# Fitting a minibinder to a strand and a helix on a putative aldolase

How can a small protein hold on to a surface that offers two kinds of chemistry? An exposed strand presents backbone amides and carbonyls, which need hydrogen-bond partners at the proper distance and angle. The helix beside it presents aromatic and sulfur-containing side chains, which need a surface of matching shape. A binder has to satisfy both with a single fold.

That was the problem posed by our target, a putative 4-hydroxy-4-methyl-2-oxoglutarate aldolase from Alphaproteobacteria. Nothing here was measured in a laboratory: the structures and binding effects are all computed predictions.

The target's sequence was: MALTVHNPPDAHLTAEEVSAWRAIPTAVISDELNRACTMDAAIKPMVAGTTMSGQAMTVCVMVGDNAPLHYAVAMARPGTILVVDARGHENTAVWGGILTAAAVAARLGGVIIDGAVRDVAEIRESGLPVYARAVVPNGPHKGFGGTINGPVSCAGAAVNPGDLIVGDDDGIVVIRPEDRDGLMAGCKKRIAKEEDILRQIAAGKTTVELQGLPAPEDFA

The starting minibinder, 68 residues long, was: GKKRQVLEVDATMPKEEAEEWMKKVLKVFIQMYAEEFDLDPEELKKVKLKIEEERKGNKSRWRLELTN

Here is the predicted structure of the unmutated complex.
């Protein structure tokens, strides 16, 4: 087996900075980033109703191989989001219950597999955020090798080690360091505007009225 | 016959960081070897480890070999 390891970036966000992003809906972030830097729609959480945020550790594996993931989990810092390019392959699970238990023990913030997972019941019971393209019972082989902390294309998004990852039930957004300036403030303004709109709807206003569209009777 | 596995690792990082990294990698390699061959603790004590290292600047290459 051949394993290539790159040095991770030195720039780390504080736990407080990372945690603040977990409260921001991915849809809001996507709107603020003009709908760039999202993963494919097929990437969905195995555990509904949870959120995650953290800095990426990238892993690239060969089709049907998961050996590099064992090393990545052993080396990850607490709070890390594993971002795994498993080549989008849906017929071999590269992640399952054993790696989930190891990731929980290592206090990972979550895992994204552009590929397949198994042992969904164990994943659900763990509370670990795990996102995947597919679920299949077929297990992996070991010994092909791969990379850790290289750049990847994961589920249609370019991800570098250290990029900020935010996930919820809608999917995954990747936030690059150069895109972070002013982004949190913009997201908070959008949330506040949306909350005000929702209050007006609850008070009886229609979206037609709130958007200033012509009333239906004006089309007579 | 003998149960033999080889792991080749390429790393680009300063020497001290690379050595810390390799200690963690070696631990995982031994654990995976024991699981692959269903070794108990007494059998694991009999496993032989061979390490070869080549370093040029910030690039290190290790070849780790386990044999039982």
């Amino acid at each position: 087996m051949a394993l290539t390891v790159h040095n991770p970036p030195d720039a780390h966000l504080t736990a407080e900075e990372v945690s603040a992003w977990r409260a921001i809906p991915t849809a809001v972030i996507s709107d603020e980033l003009n709908r760039a830097c999202t993963m494919d729609a097929a990437i969905k959480p195995m555990v509904a109703g949870t959120t995650m945020s953290g800095q990426a550790m990238t892993v690239c594996v060969m089709v049907g191989d998961n050996a590099p993931l064992h090393y990545a989990v052993a080396m990850a810092r607490p709070g890390t989001i594993l971002v795994v390019d498993a080549r989008g392959h849906e017929n071999t699970a590269v992640w399952g219950g054993i790696l989930t238990a190891a990731a929980v023990a290592a206090r990972l913030g979550g895992v994204i597999i552009d590929g397949a997972v198994r042992d969904v019941a164990e994943i659900r019971e763990s509370g670990l955020p795990v996102y995947a393209r597919a679920v299949v019972p077929n297990g992996p082989h070991k010994g092909f090798g791969g990379t850790i902390n290289g750049p990847v294309s994961c589920a249609g998004a370019a991800v570098n080690p250290g990029d900020l990852i935010v996930g919820d039930d809608d999917g995954i957004v990747v936030i690059r360091p150069e895109d972070r300036d002013g982004l949190m403030a913009g997201c908070k303004k959008r949330i506040a505007k949306e909350e005000d709109i929702l209050r007006q709807i609850a008070a009886g206003k229609t979206t037609v009225e709130l958007q200033g569209l012509p009333a239906p009777e004006d089309f007579a | 016959g003998k149960k033999r596995q080889v792991l080749e690792v390429d790393a680009t990082m300063p020497k001290e960081e690379a050595e810390e990294w390799m200690k963690k990698v070696l631990k995982v390699f031994i654990q995976m070897y024991a699981e692959e061959f269903d070794l108990d603790p007494e059998e694991l004590k009999k496993v032989k480890l061979k390490i070869e290292e080549e370093r040029k600047g910030n690039k290190s290459r290790w070849r780790l070999e386990l044999t039982n």

In the starting model, the binder's first strand lay along the target's N-terminal strand, with binder Glu8, Asp10 and Thr12 making backbone hydrogen bonds to target Met1, Leu3 and Val5. The binder's first helix brought Trp21 against target Val5 and Met75, while binder Val25, Val28, Phe29 and Met32 gathered around target Tyr71.

In each round, a script made one mutation in the binder, and the variant was compared with the parent, meaning the best design up to that point.

## 1. Glu8 to Pro

We began in the binder's first strand, where Glu8 paired through its backbone with target Met1 and Leu3. Proline here was predicted to destabilize the complex severely, and the model no longer placed the binder with any confidence. Proline has no amide hydrogen to donate, and its ring restricts the backbone, so it probably broke the pairing between the strands.

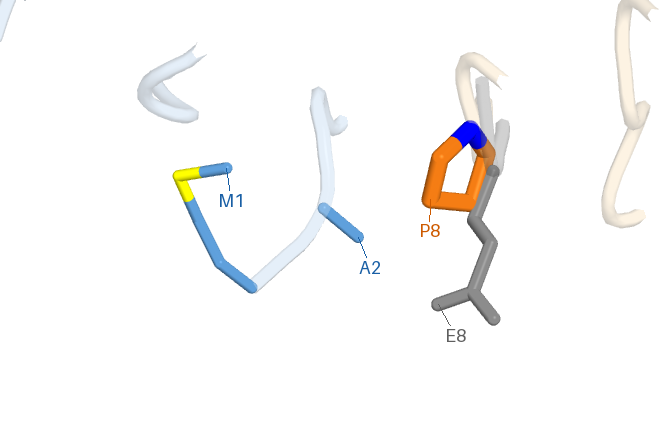
Glu8 to Pro beside target Met1 and Ala2, with the old side chain in gray, the new one in orange and the target's residues in blue. These views use one predicted model apiece and draw its polar contacts as dashes; only those that persist from model to model count as bonds in the text.

## 2. Glu8 to Gln

The same glutamate, bonded to target Met1 and Leu3, next became glutamine. Predicted binding was essentially unchanged. Gln8 kept the backbone bonds, and elsewhere binder Met13 picked up target Val5 and binder Lys24 picked up target Met75. Apparently the pairing did not depend on a negative charge. Glu8 stayed.

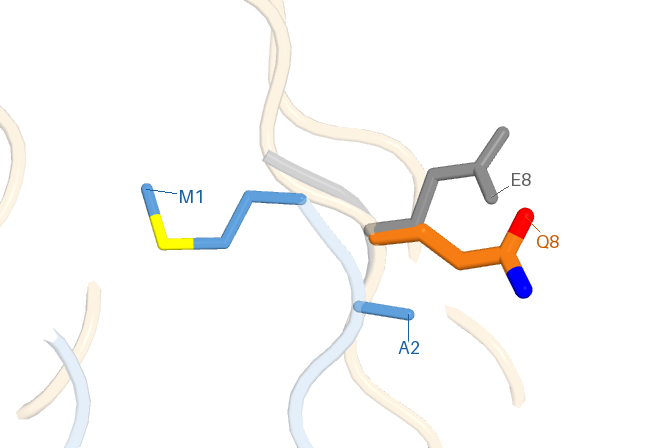
Glu8 to Gln, shown with target Met1 and Ala2.

## 3. Val28 to Met

Over on the binder's helix, Val28 rested against target His70 and Tyr71. The methionine variant was predicted to bind more weakly and was dropped. Met28 still touched Tyr71 but exchanged His70 for Ala74, and binder Leu7 lost its contact with Tyr71. A long, flexible chain may have fitted this spot less well than compact valine, disturbing the packing around the tyrosine.

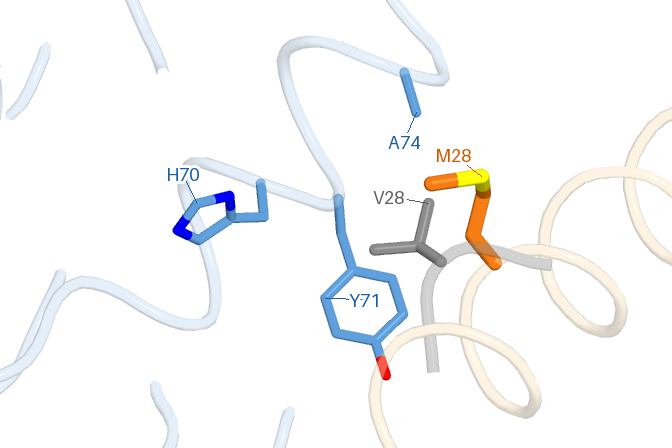
Val28 to Met, with target His70, Tyr71 and Ala74.

## 4. Asp10 to Thr

Back in the strand, binder Asp10 made backbone hydrogen bonds to target Leu3 and Val5. Threonine was predicted to stabilize the complex, and this variant became the parent.

The backbone of Thr10 now paired with target Val5 and Asn7, suggesting that the strands had slid in register. Thr10 also packed against target His6 and hydrogen-bonded to it, while binder Val6 and Glu8 gained contacts with target Ala2 and Thr4, respectively. Why might that help? Threonine branches at its beta carbon and suits a strand much better than aspartate does, and it offers a neighbor both a methyl group and a hydroxyl.

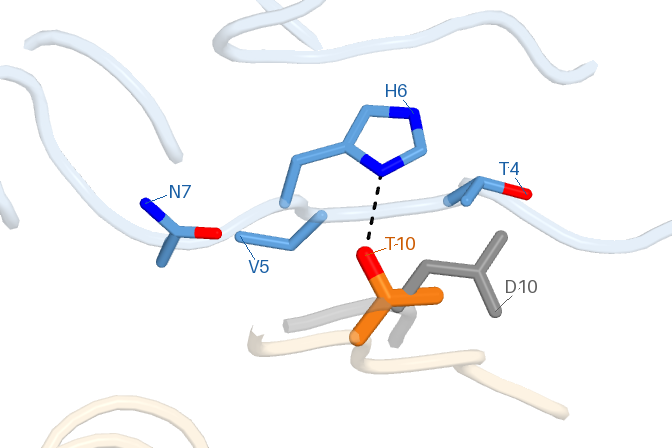
Asp10 to Thr near target Thr4, Val5, His6 and Asn7, with the old binder laid onto the new pose.

## 5. Glu8 to Arg

In this parent, binder Glu8 paired with target Leu3 and Val5 and lay against Thr4. With arginine in its place, the binder was predicted to bind far more weakly, and no reliable docking arrangement emerged. Arginine can make the usual backbone bonds, so the proline explanation did not apply. Its length or positive charge may have been unwelcome, though the contacts could not settle this, and glutamine had been tested in a different parent.

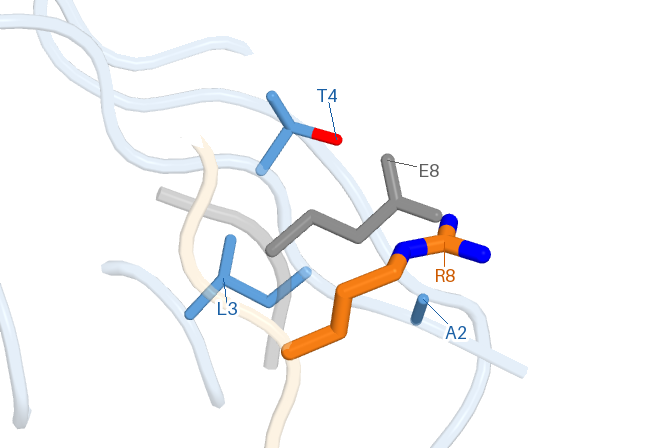
Glu8 to Arg near target Ala2, Leu3 and Thr4, with the variant laid onto the parent's pose.

## 6. Lys24 to Arg

Lys24, on the binder's helix, had no consistent contact with the target. Changing it to arginine was predicted to leave stability about where it was. Arg24 did reach the backbone of target Met75 with a hydrogen bond, but such a bond may gain little when it competes with water and ties down a flexible chain. Lysine was retained.

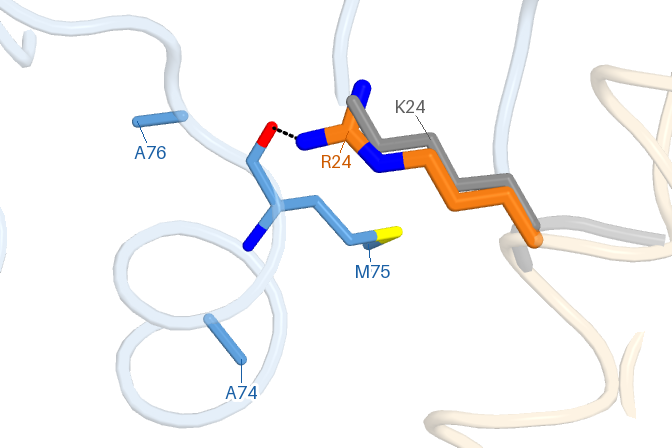
Lys24 to Arg, alongside target Ala74, Met75 and Ala76.

## 7. Thr12 to Ile

Farther along the binder's strand, Thr12 had a backbone hydrogen bond to target Asn7. The isoleucine variant was predicted to bind more tightly and took over as parent, carrying Thr10 with it.

Ile12 packed against target Thr4 and His6 and paired through its backbone with Val5 and Asn7. The whole pose shifted, too. Binder Glu8 and Thr10 bonded to target Met1 and Leu3, respectively, much as those positions had at the start, and binder Leu7 exchanged target Val5 for Met1. The contacts of binder Val6 with target Ala2 and binder Glu8 with target Thr4 disappeared. Isoleucine likely helped by keeping the beta branch while adding nonpolar surface, although with so much moving we could not assign the gain to one contact.

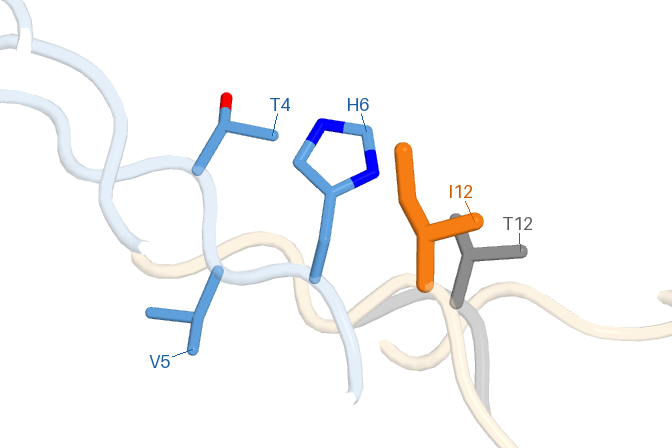
Thr12 to Ile near target Thr4, Val5 and His6, with the old binder laid onto the new pose.

## 8. Met32 to Leu

Binder Met32 lay against target His70 and Tyr71. Leucine made no appreciable difference to predicted binding, and the parent stood. Leu32 touched the same rings, while binder Glu17 slipped away from target Asn7. Either hydrophobic side chain seemed able to cover this patch.

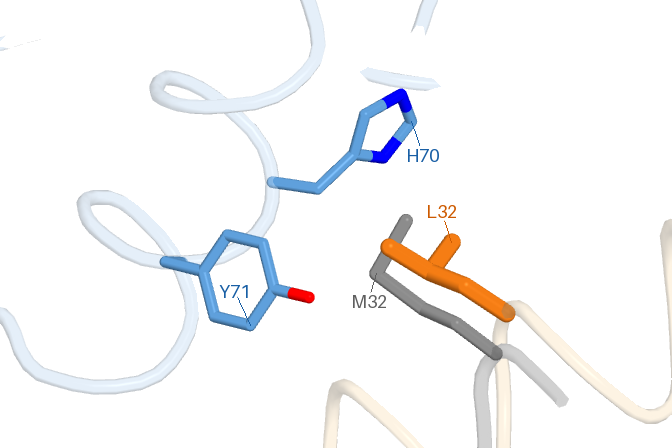
Met32 to Leu, facing target His70 and Tyr71.

## 9. Glu17 to Gln

What about Glu17 itself, which sat on the binder's helix against Asn7 in a target loop? Glutamine was predicted neither to stabilize nor to destabilize the complex, and it was not adopted. Gln17 only grazed Asn7, suggesting that neither the charge nor the close contact contributed much.

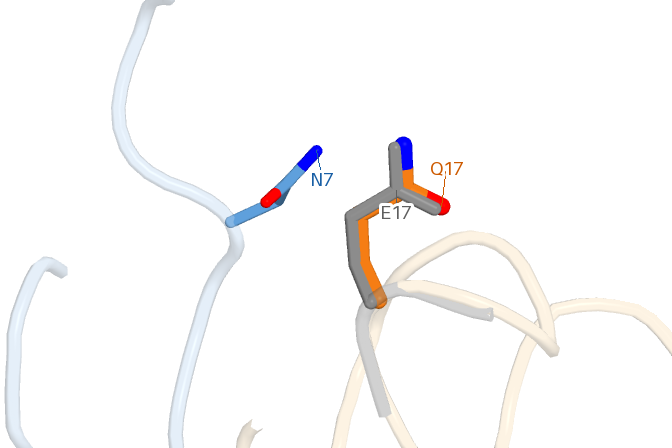
Glu17 to Gln, next to target Asn7.

## 10. Leu7 to Val

Binder Leu7 spanned both parts of the site, touching target Met1 on the strand and Tyr71 on the helix. Shortened to valine, it gave a binder predicted to hold about as tightly. Val7 kept Met1 but lost Tyr71, and the contacts of binder Ile12 with target His6 and binder Glu17 with target Asn7 also lapsed. Perhaps valine's preference for strands offset the lost packing. We continued with leucine.

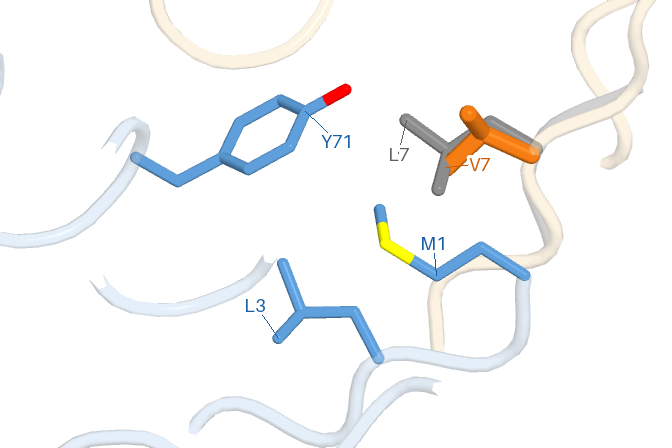
Leu7 to Val, with target Met1, Leu3 and Tyr71.

## 11. Val9 to Ile

Val9, in the same binder strand, only brushed target Leu3 and Val5. Isoleucine was predicted to destabilize the complex, so valine remained. Ile9 touched those residues just as lightly, leaving the result unexplained by the contacts. One possibility is that the added carbon crowded the binder's own core.

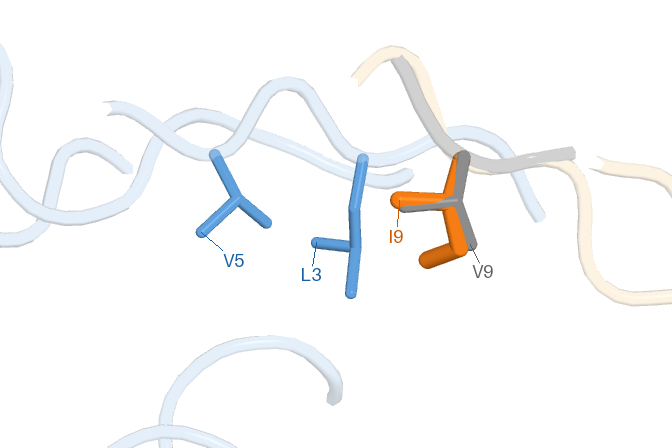
Val9 to Ile, opposite target Leu3 and Val5.

## 12. Phe29 to His

In this parent, binder Phe29 made only glancing contact with target Tyr71. Predicted affinity held steady when it became histidine, and the mutation was set aside. His29 was similarly remote from the tyrosine, and binder Glu17 again lost target Asn7. With so little contact, a smaller and more polar ring probably had little to disturb.

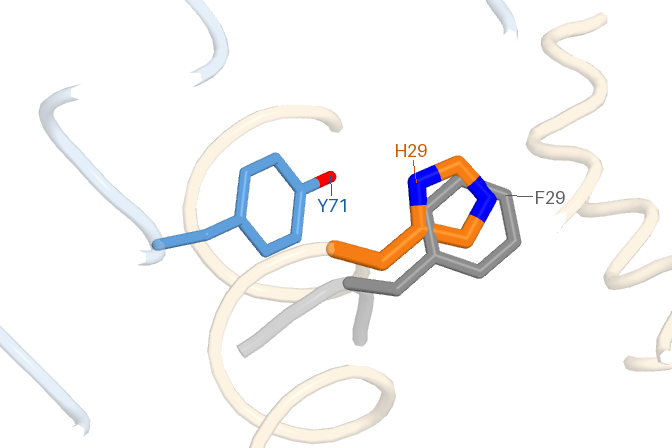
Phe29 to His, near target Tyr71.

## 13. Val25 to Ile

One helical turn away, binder Val25 sat against target Tyr71 and Met75. Isoleucine was predicted to stabilize the complex, and it joined Thr10 and Ile12 in a new parent.

Ile25 kept the same partners, and binder Phe29 now settled against Tyr71, while binder Glu17 loosened from target Asn7. The extra carbon plausibly filled space between the two helices and improved the fit around the tyrosine. Notice that this was the same substitution as in round 11, made here at a residue already well packed against the target.

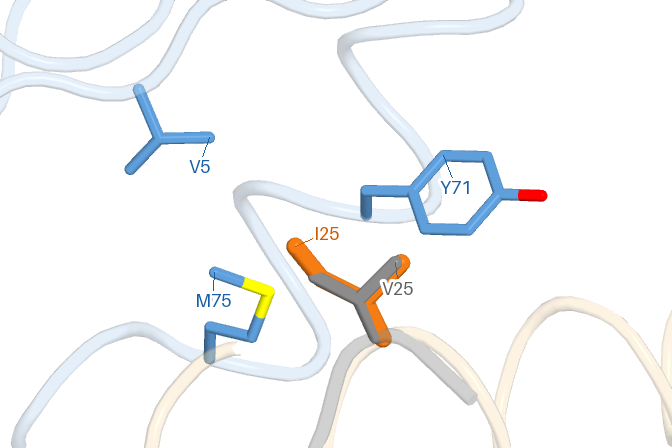
Val25 to Ile, among target Val5, Tyr71 and Met75.

## 14. Val6 to Ile

Binder Val6 formed a backbone hydrogen bond with target Met1, at the end of the paired strands. With isoleucine, the complex was predicted to be about equally stable. Ile6 kept that bond and added no packing, presumably because the side chain had no target surface within reach. The parent was unchanged.

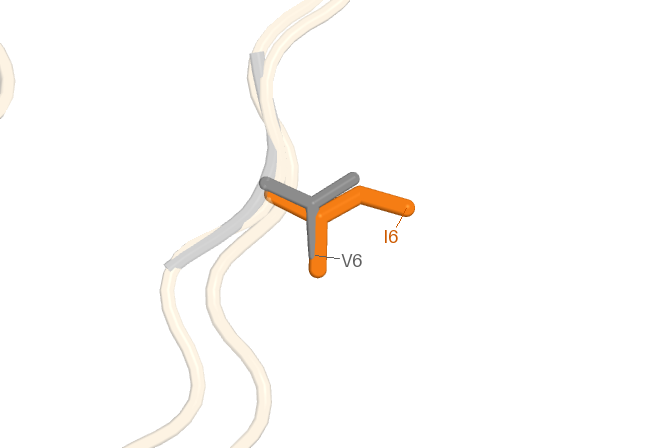
Val6 to Ile, with no target residue close enough to be drawn.

## 15. Trp62 to Tyr

Trp62 belonged to the binder's third strand and had no lasting contact with the target. The tyrosine variant was predicted to bind much as the parent did, and tryptophan stayed. Tyr62 also remained off the interface, which probably explains the result, although binder Phe29 lost its packing against target Tyr71.

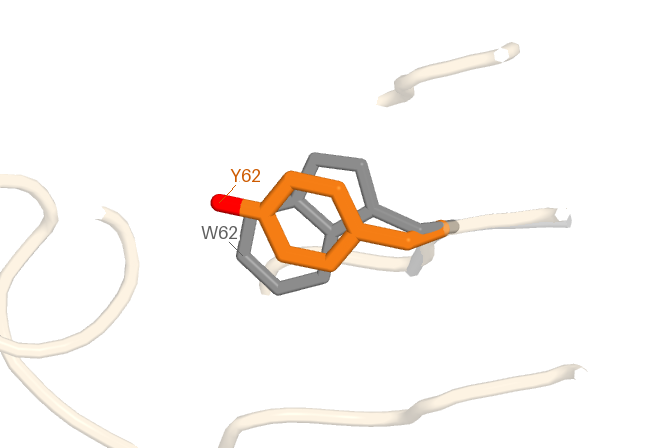
Trp62 to Tyr, with no target residue near enough to appear.

## 16. Glu17 to Gln

This mutation came up again in the parent containing Ile25, where binder Glu17 only skimmed target Asn7. Once more, predicted binding scarcely moved. Gln17 formed a hydrogen bond to Asn7 this time, but pairing two amides may simply have replaced their bonds to water. Glutamate was kept.

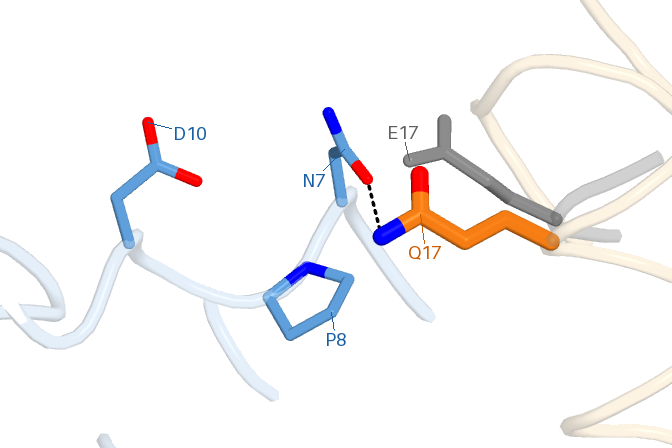
Glu17 to Gln, with target Asn7, Pro8 and Asp10.

## 17. Ala11 to Ile

Ala11, between Thr10 and Ile12 in the binder, lightly touched target Val5. The isoleucine variant was predicted to bind more weakly and was discarded. Ile11 gained no firmer hold on Val5. Binder Thr10 picked up target Thr4, but binder Met13 lost its packing against target Val5 and His6. The larger side chain may have displaced the loop carrying Met13.

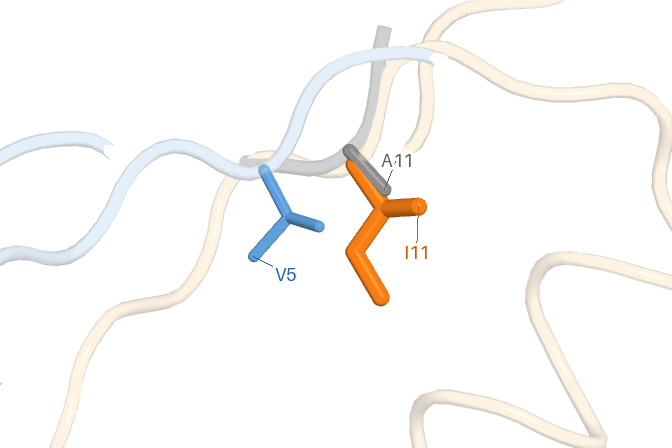
Ala11 to Ile, beside target Val5.

## 18. Glu17 to Thr

Binder Glu17, still at the fringe of target Asn7, was changed to threonine. This was predicted to have little effect on stability, and the parent remained. Thr17 lay against target Pro8, and binder Thr10 gained target Thr4. Like the glutamine results, this suggested a peripheral position where contacts could change at little cost or benefit.

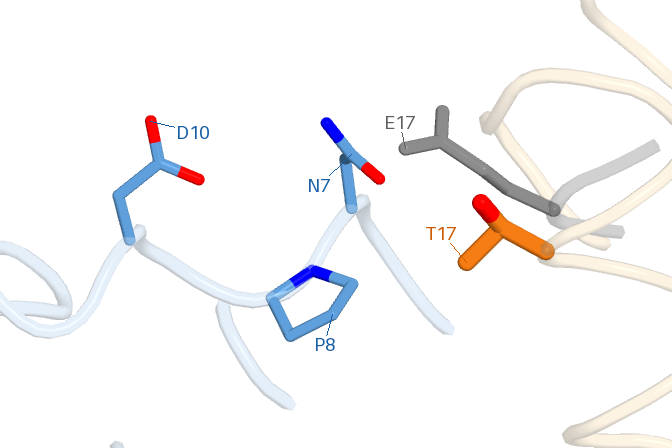
Glu17 to Thr, with target Asn7, Pro8 and Asp10.

## What the predictions favored

The best design came from round 13 and carried Asp10 to Thr, Thr12 to Ile and Val25 to Ile. It was predicted to bind far more tightly than the starting design, with a confidently modelled interface.

Its sequence was: GKKRQVLEVTAIMPKEEAEEWMKKILKVFIQMYAEEFDLDPEELKKVKLKIEEERKGNKSRWRLELTN

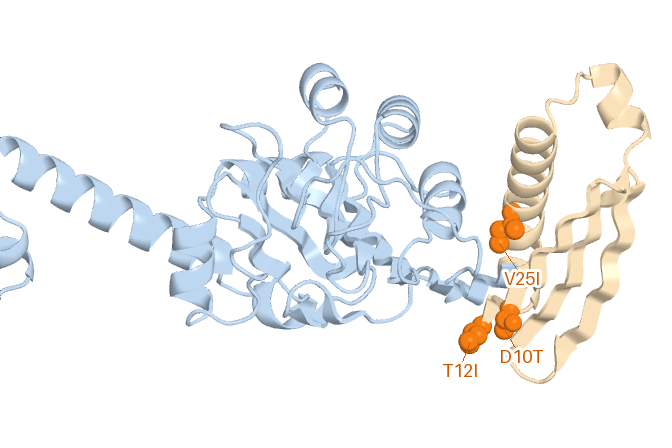
The whole final complex, with the target in pale blue, the binder in pale orange and the side chains that differ from the start as orange spheres.

So what did this target want? First, the predictions favored an intact partner strand, with binder positions 6, 8, 10 and 12 bonding to the backbone of target Met1, Leu3 and Val5. Beta-branched residues suited it: threonine at 10, and isoleucine at 12 against target Thr4. Position 8 accepted glutamate or glutamine.

Second, they favored closely fitted hydrophobic side chains over target Tyr71 and Met75, with isoleucine at binder position 25, compact valine at 28, and methionine or leucine at 32. Binder Trp21 reached target Val5, Pro8, Met57, Met75 and Ile148, and binder Met13 covered target Val5, His6 and Asn7, though neither was tested by mutation. Positions 7 and 29 tolerated valine and histidine, respectively.

Finally, the predictions argued against proline or arginine at binder position 8, methionine at 28, and the added bulk of isoleucine at 9 or 11. New hydrogen bonds from the peripheral positions 17 and 24 brought no clear benefit. The predicted gains came from residues that suited the strand pairing or filled out packing already in place.